# Side-chain replacements in an antibody against an anti-sigma factor antagonist

The surface this antibody covers is mostly helical, with exposed valine, leucine and tryptophan side chains bordered by arginines and by acidic loop residues. It belongs to an anti-sigma factor antagonist from Micromonosporaceae.

Target sequence: MTLSITTSTLADGAVEVSPRGEIDVENAYEIREAVATQLSSGSPVRIELNMRHVTFIDSVGISALVAAFQLAGVSGVKLVVTRPSRFAHRQLWVTGLLGLFGNPQPFDEETVTA

Starting antibody Fv: VH: QVQLVQSGAEVKKPGASVKVSCKASGYTFTHNFMHWVRQAPGQGLEWMGYILMGFGFTKYHQNFKDRVTMTRDTSISTAYMELSRLRSDDTAVYYCARQSLSRSGEAGLDYWGQGTTVTVSS VL: DIVMSQSPSSLSASVGDRVTITCKSSQSLDDYDGDDAYLAWYQQKPGKSPKLLIYWGSYRASGVPDRFSGSGSGTDFTLTISSLQPEDFATYYCQQFPNTITFGQGTKLEIK

Predicted structure:
Amino acid sequence: MTLSITTSTLADGAVEVSPRGEIDVENAYEIREAVATQLSSGSPVRIELNMRHVTFIDSVGISALVAAFQLAGVSGVKLVVTRPSRFAHRQLWVTGLLGLFGNPQPFDEETVTA
Amino acid sequence: QVQLVQSGAEVKKPGASVKVSCKASGYTFTHNFMHWVRQAPGQGLEWMGYILMGFGFTKYHQNFKDRVTMTRDTSISTAYMELSRLRSDDTAVYYCARQSLSRSGEAGLDYWGQGTTVTVSS
Amino acid sequence: DIVMSQSPSSLSASVGDRVTITCKSSQSLDDYDGDDAYLAWYQQKPGKSPKLLIYWGSYRASGVPDRFSGSGSGTDFTLTISSLQPEDFATYYCQQFPNTITFGQGTKLEIK
Repeated sequence: MTLSITTSTLADGAVEVSPRGEIDVENAYEIREAVATQLSSGSPVRIELNMRHVTFIDSVGISALVAAFQLAGVSGVKLVVTRPSRFAHRQLWVTGLLGLFGNPQPFDEETVTA
Repeated sequence: QVQLVQSGAEVKKPGASVKVSCKASGYTFTHNFMHWVRQAPGQGLEWMGYILMGFGFTKYHQNFKDRVTMTRDTSISTAYMELSRLRSDDTAVYYCARQSLSRSGEAGLDYWGQGTTVTVSS
Repeated sequence: DIVMSQSPSSLSASVGDRVTITCKSSQSLDDYDGDDAYLAWYQQKPGKSPKLLIYWGSYRASGVPDRFSGSGSGTDFTLTISSLQPEDFATYYCQQFPNTITFGQGTKLEIK
């Protein structure tokens, strides 16, 4: 399965970067590069990584998220994770990185369908 | 099939440094965390920190952050832990242990090295 | 750090006995929907490295005999050995995963 990344500008000037699929050694660099592009092409007030559609992430993927966070920090831009899939949330929990990314709550399918 | 093979026993004097290696085989090295855990004689297990093998990001327990360095060489699938300014109470067995994030992986420290005895004495 | 407390510190039992070991955490270890817990159990025999027995509070690791079971939720967890065997002489540790890793102090199981 390949990784696709979409980017949109939110009403408040934040940029949402939305990866979909599996993040591994072959494509993890794409996350960091997407964030770098947004930082170089504008002045986003914040970057949001919407991980709702991330179905797999390994240690290389996690490292790429940390690298993207650090890169945004150099530019004075906060990077947070939003609406992580249950899988992505567990991976950030067991690695001790939820706090780094803003303590996101997992996406809850029941809330959407109720 | 998964193996973690550590370097041999070390005897050190107070104030010296020690660097323990952990060579991994039987899995994709860059897809996992490597943790370091020590056990002083007759004592329990003490977590020291981890390294993410892909980009080398580390997280250290605050008790060790000023003295420990964890590194890796992905070309030879080997993790390293170096502890400096050794004291006699650093005498322990030092273990490397894998945490898998794979889709099929178990969510514990599922494979451990055989341990490296480090003795610190004057 | 989350404090992990095991009890008892040691126990003696006979082959065939049912043995329970408890582990208490200073904070809840339940995951976000409460189905699993961020807790593992390890067995360590003298002179050997630890061996993973139980993960996510209740799932047996590969190759672990079915006489070992984990249970509990919130802050209270139990490892049960349903029929003690001579090879079960060991020290048992619980371990939690949040933010940093913390182990319980261990429970030494001796065979009478």

Every structure and binding outcome described here came from computation, with no experimental measurement. Residues are numbered sequentially along each chain, without an antibody numbering scheme.

In the starting model, the heavy-chain binding loops (CDRs) lay across target S59, S63, V66 and T95. The light-chain loops covered target W93 and V94 and set aspartates against target R86 and R90. Each round was compared with the parent sequence, meaning the best design up to that point.

## Round 1: heavy-chain F55->V

Heavy-chain F55, in CDR-H2, rested against target S63. With valine in its place, the modelled interaction became much stronger, and the variant became the parent sequence.

Valine kept the contact with target S63 and also reached V66. A compact, branched side chain probably fitted against this helix more easily than a broad ring.

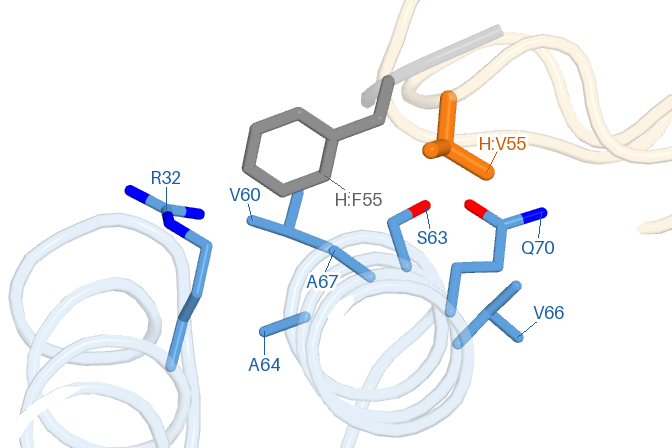
Heavy-chain F55->V, with the old side chain gray, the new one orange and target residues, including S63, V66 and A67, blue. Dashes in these pictures mark polar contacts in a single prediction; a bond that most other predictions lack is treated as absent in the text.

## Round 2: light-chain T100->Q

Glutamine replaced light-chain T100, a CDR-L3 residue with no lasting target contact. The variant ranked about level with the parent sequence and was not kept. Although longer, glutamine also found no steady partner, which likely explains the result.

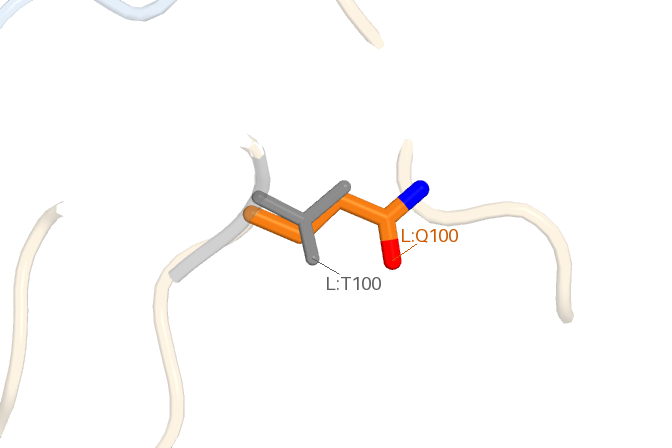
Light-chain T100->Q, with no target residue near enough to be drawn.

## Round 3: light-chain F97->M

Light-chain F97, in CDR-L3, lay against target V94. Methionine left the modelled interaction essentially unchanged, so phenylalanine stayed. The new side chain touched the same valine, suggesting that this contact needed nonpolar surface but no aromatic ring.

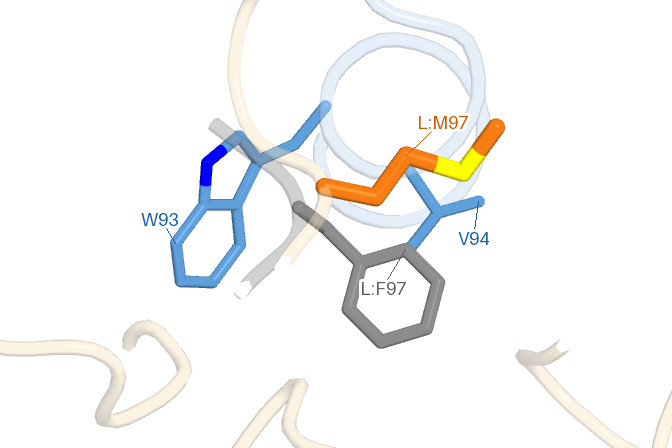
Light-chain F97->M beside target W93 and V94.

## Round 4: light-chain D36->A

Light-chain D36, in CDR-L1, formed salt bridges with target R86 and R90 and also leaned on R90. Its replacement by alanine was expected to leave affinity about the same and was not carried forward.

Alanine made no persistent contact, while heavy-chain R103 gained a salt bridge to target D24. Exposed ion pairs often contribute little because water competes for them, and the neighbouring light-chain aspartates may have been enough for these arginines.

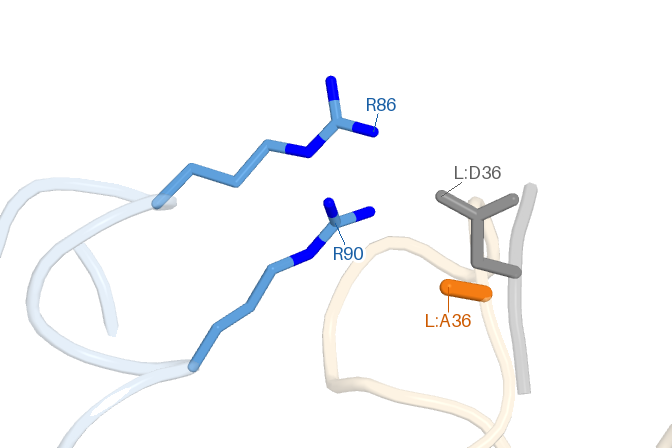
Light-chain D36->A with target R86 and R90.

## Round 5: heavy-chain L101->Y / light-chain D35->E

Heavy-chain L101, in CDR-H3, nestled among target D58, I62, Q91 and T95, and light-chain D35, in CDR-L1, formed a salt bridge with target R86. With tyrosine and glutamate at these positions, the design ranked lower and was set aside.

Tyrosine touched only target D58, and glutamate had no steady partner. Heavy-chain V55 lost target S63 and heavy-chain Q99 lost its hydrogen bond to target V94, though heavy-chain L52 gained target V66. Tyrosine may have been too large for the leucine's site, but neither replacement was tested alone.

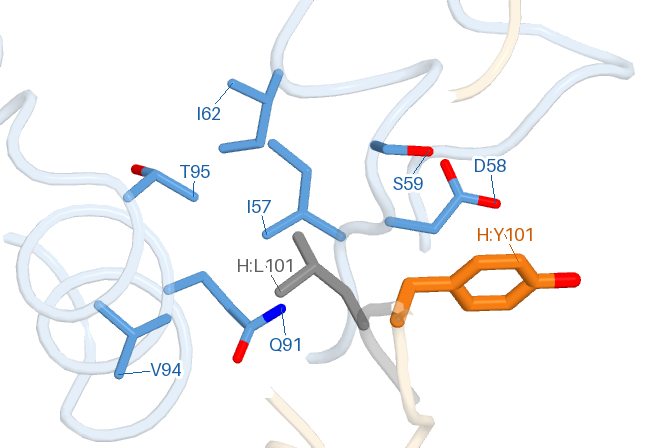
Heavy-chain L101->Y among target D58, I62, Q91 and T95.

## Round 6: heavy-chain S102->T / S104->D

In CDR-H3, heavy-chain S102 grazed target F56, F87 and Q91, while heavy-chain S104 had no regular contact. Changing them to threonine and aspartate made no appreciable difference to the ranking, and the parent sequence stood. Threonine only brushed target F56 and aspartate remained free, so both positions seemed peripheral.

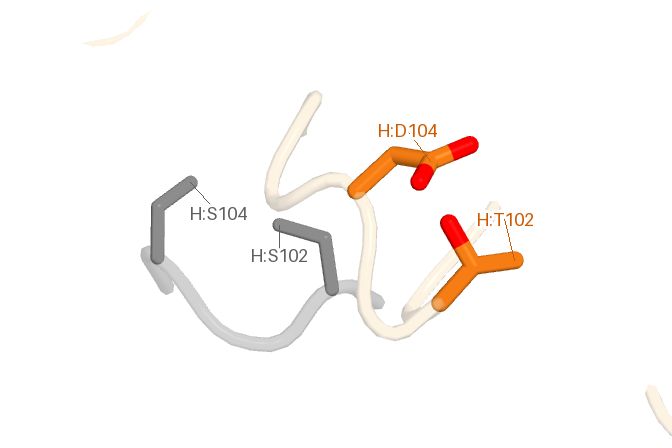
Heavy-chain S102->T / S104->D, with no target residue within drawing distance.

## Round 7: heavy-chain V55->Y

Tyrosine replaced heavy-chain V55, which sat against target S63 and V66. The modelled interaction got weaker, and valine was retained.

Tyrosine touched target S63 and A64 but missed V66. Heavy-chain H31 also lost its contacts with target S59 and V60, and heavy-chain F57 lost target L100. Both aromatic residues tried here ranked below valine, suggesting that a ring kept the loop from settling against the helix.

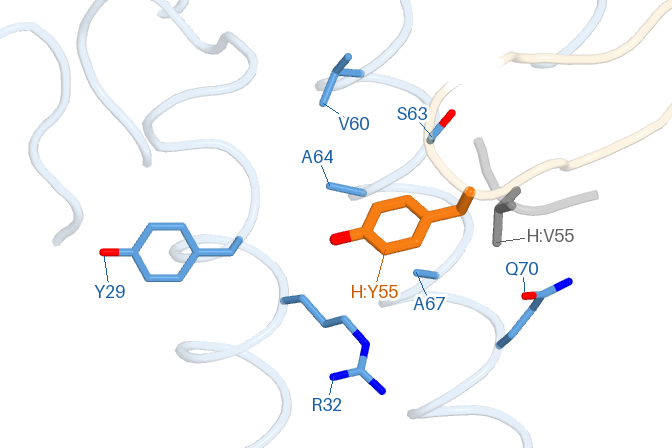
Heavy-chain V55->Y near target V60, S63, A64 and A67.

## Round 8: light-chain D36->S / Y38->F

Serine replaced light-chain D36, the partner of target R86 and R90, and phenylalanine replaced its CDR-L1 neighbour Y38, which covered target R90, W93 and V94. Predicted affinity stayed about the same, and neither replacement was adopted.

Serine hydrogen-bonded to target R90, phenylalanine preserved the ring's contacts, and heavy-chain L52 picked up target V66. The aspartate's charge and the tyrosine's hydroxyl both appeared dispensable.

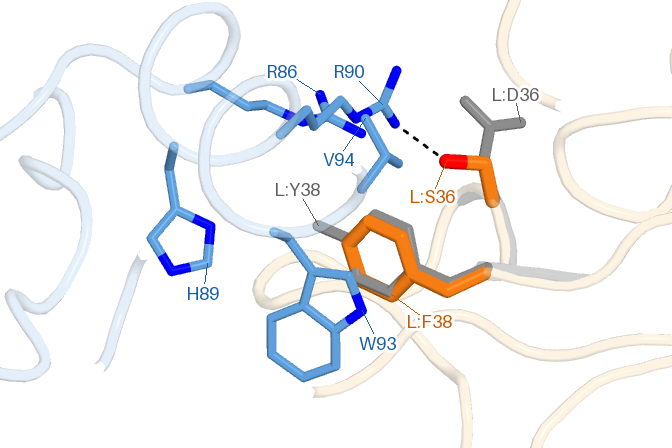
Light-chain D36->S / Y38->F facing target R86, R90, W93 and V94.

## Round 9: heavy-chain Q99->F / light-chain N99->E

Heavy-chain Q99, in CDR-H3, hydrogen-bonded to the backbone of target V94, while light-chain N99, in CDR-L3, only skimmed target G96. Replacing them with phenylalanine and glutamate was expected to enhance affinity, and both entered the parent sequence.

Phenylalanine packed against target V94. Glutamate lay on target G96 and hydrogen-bonded to the backbone of L98. Elsewhere, heavy-chain L52 traded target I62 for V66, and heavy-chain R103 gained a salt bridge to target D24. Heavy-chain H31 lost its bond to target S59, and heavy-chain V55 lost target S63. Better burial of target V94 and the glutamate's longer reach were both plausible contributors, and this round could not separate them.

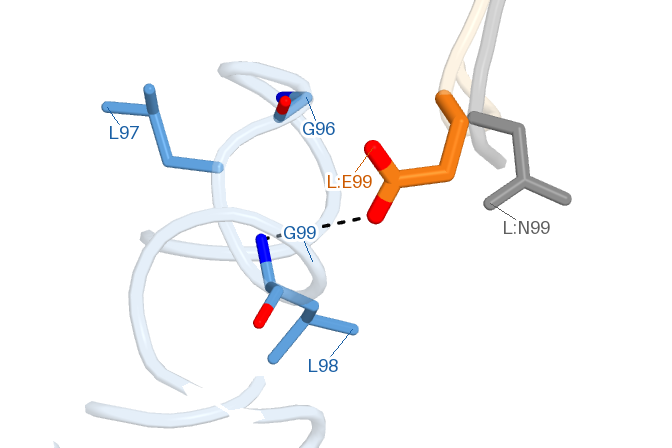
Light-chain N99->E alongside target G96, L97, L98 and G99.

## Round 10: light-chain P98->G

Light-chain P98, in CDR-L3, pressed against target W93. The glycine variant ranked higher and became the new parent sequence.

Glycine made only glancing contact with target W93 and G96, while light-chain E99 gained a hydrogen bond to the backbone of target G99. Proline restricts the backbone and glycine frees it, so the benefit may have come from a better-seated loop more than from any single bond.

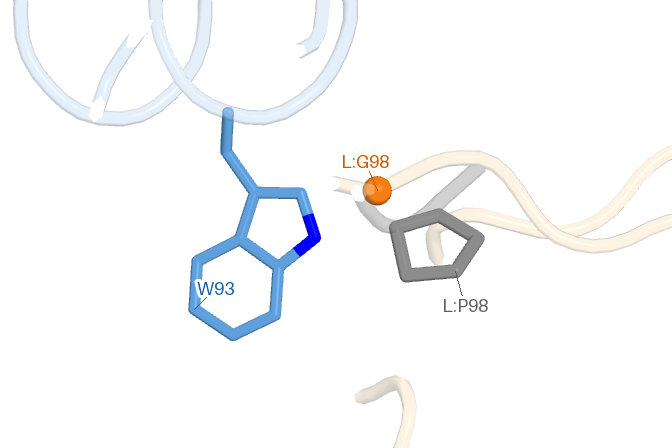
Light-chain P98->G next to target W93.

## Round 11: heavy-chain Y50->L

Heavy-chain Y50, in CDR-H2, hydrogen-bonded to the backbone of target T95. With leucine there, the modelled interaction held steady, and the parent sequence was kept.

Leucine scarcely reached target T95. Hydrogen bonds from heavy-chain L101 to target S59 and from light-chain E99 to target L98 also disappeared. New contacts may have compensated, as heavy-chain H31 engaged target V25 and S59, and heavy-chain F33 also met S59.

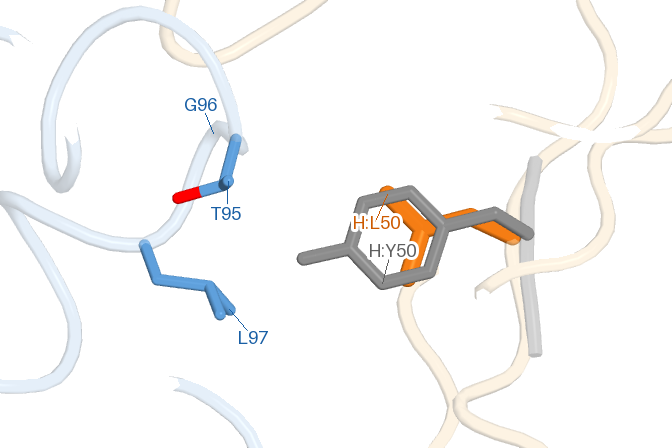
Heavy-chain Y50->L by target T95, G96 and L97.

## Round 12: light-chain Y38->V

Valine replaced light-chain Y38, whose ring spanned target R90, W93 and V94. The ranking hardly moved, so tyrosine remained.

Valine lost target R90 but held W93 and V94, and heavy-chain L101 gained packing against target D58 and T95. As with phenylalanine earlier, covering the nonpolar patch seemed sufficient.

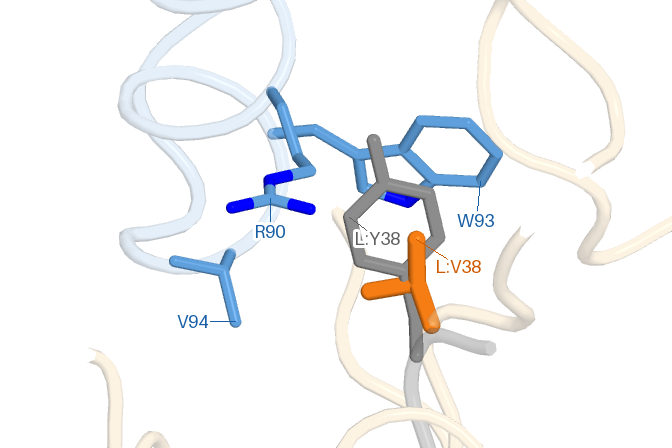
Light-chain Y38->V with target R90, W93 and V94.

## Round 13: light-chain E99->D

Light-chain E99 hydrogen-bonded to the backbone of target L98 and G99. Shortening it to aspartate had no clear effect on predicted affinity, and glutamate stayed.

Aspartate lost those bonds and merely brushed target G96, while heavy-chain H31 and R103 gained contacts with target V25 and M1, respectively. Either the bonds were worth little or these gains offset them, which cautions against crediting rounds 9 and 10 to the glutamate's bonds alone.

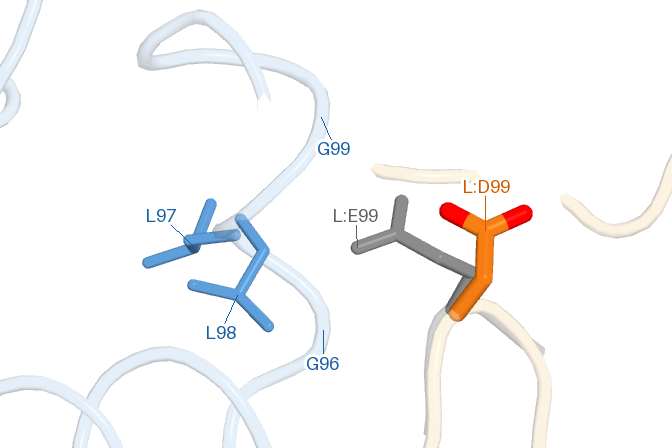
Light-chain E99->D near target G96, L98 and G99.

## Round 14: heavy-chain R103->I

Heavy-chain R103, in CDR-H3, formed salt bridges with target E22 and D24 and lay across target F56. The isoleucine variant ranked alongside the parent sequence without displacing it.

Isoleucine kept only the contact with target F56, and heavy-chain L101 lost its backbone-to-backbone bond with target S59. As in round 4, the ion pairs apparently added little overall.

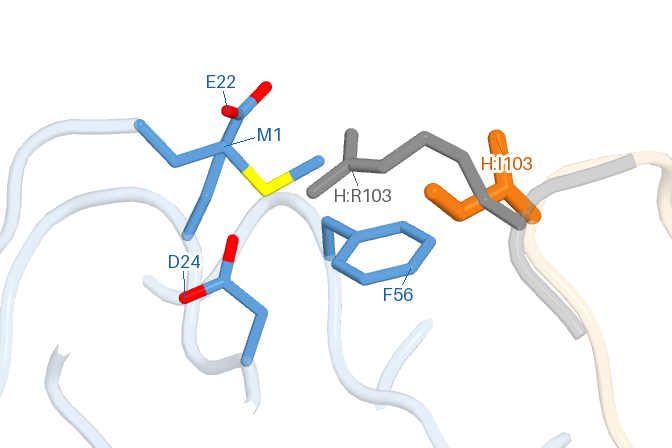
Heavy-chain R103->I with target M1, E22, D24 and F56.

## Round 15: light-chain F97->L

Light-chain F97 touched target V94 and, by this stage, hydrogen-bonded through its backbone to target W93. Leucine left the modelled interaction about as strong and was not retained.

Those contacts survived, while heavy-chain L101 gained target D58 and T95, and light-chain E99 gained target G96. Together with the methionine result, this suggested that several sizeable nonpolar side chains could serve here.

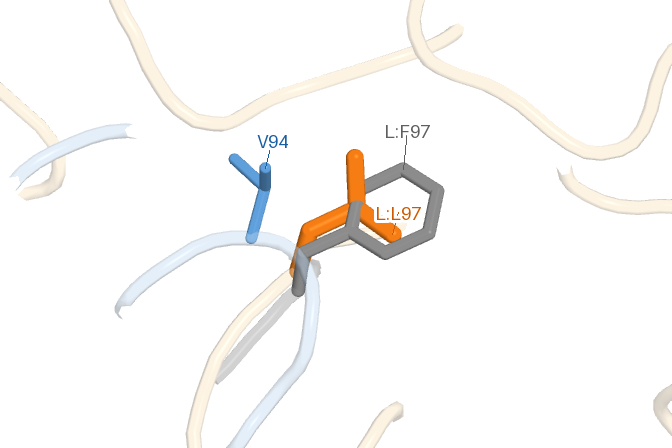
Light-chain F97->L beside target V94.

## Round 16: heavy-chain L52->F / F99->S

Heavy-chain L52, in CDR-H2, contacted target S63 and V66, and heavy-chain F99 covered target V94 and T95. Replacing them with phenylalanine and serine was expected to reduce affinity sharply, and the pair was dropped.

The new ring met target S59, I62 and S63 but not V66, and serine made no lasting contact. Heavy-chain L101 and light-chain F97 both lost target V94. Heavy-chain L101 also gave up its backbone-to-backbone bond with target S59 while gaining D58 and T95, and heavy-chain H31 gained a bond to target S59. Uncovering target V94 was a likely cost, although crowding by the new ring could also have contributed.

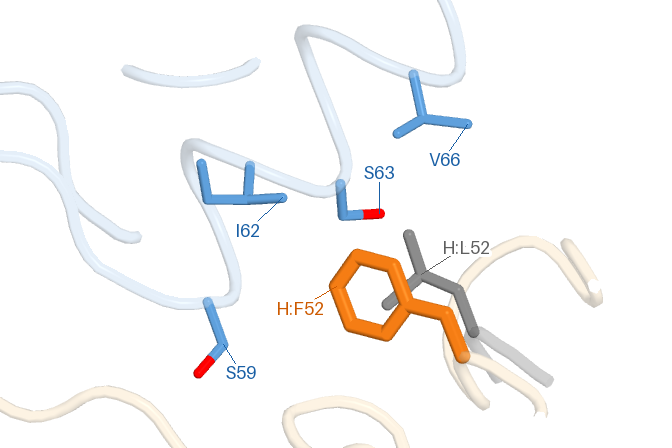
Heavy-chain L52->F against target S59, I62, S63 and V66.

## The resulting design

The round 10 design was the best overall and ranked far higher than the start, with a confidently predicted interface. It carried heavy-chain F55->V / Q99->F and light-chain P98->G / N99->E.

Final sequence: VH: QVQLVQSGAEVKKPGASVKVSCKASGYTFTHNFMHWVRQAPGQGLEWMGYILMGVGFTKYHQNFKDRVTMTRDTSISTAYMELSRLRSDDTAVYYCARFSLSRSGEAGLDYWGQGTTVTVSS VL: DIVMSQSPSSLSASVGDRVTITCKSSQSLDDYDGDDAYLAWYQQKPGKSPKLLIYWGSYRASGVPDRFSGSGSGTDFTLTISSLQPEDFATYYCQQFGETITFGQGTKLEIK

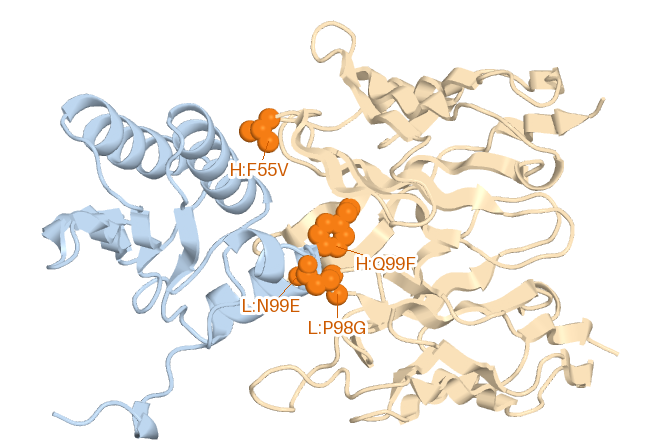
The whole final complex, with the target pale blue, the binder pale orange and side chains that differ from the start shown as orange spheres.

## What this target wants from a binder

The predictions favored well-fitted nonpolar cover over two target patches. Around target V66, that meant a small branched residue at heavy-chain 55, alongside heavy-chain L52 and F57. Around target V94 and T95, the best design used phenylalanine at heavy-chain 99 and leucine at heavy-chain 101, although these positions, like heavy-chain 52, were changed only in pairs. Light-chain 38 and 97 completed that cover and accepted several hydrophobic side chains, while glycine was favored over proline at light-chain 98.

Polar contacts were more negotiable. The salt bridges of light-chain D36 and heavy-chain R103, and the hydrogen bonds of heavy-chain Y50 and light-chain E99, could each be given up with little predicted cost. The predictions argued against an aromatic ring at heavy-chain 55 and, less certainly, against rings at heavy-chain 52 and 101 or a small polar residue at heavy-chain 99 that leaves target V94 uncovered.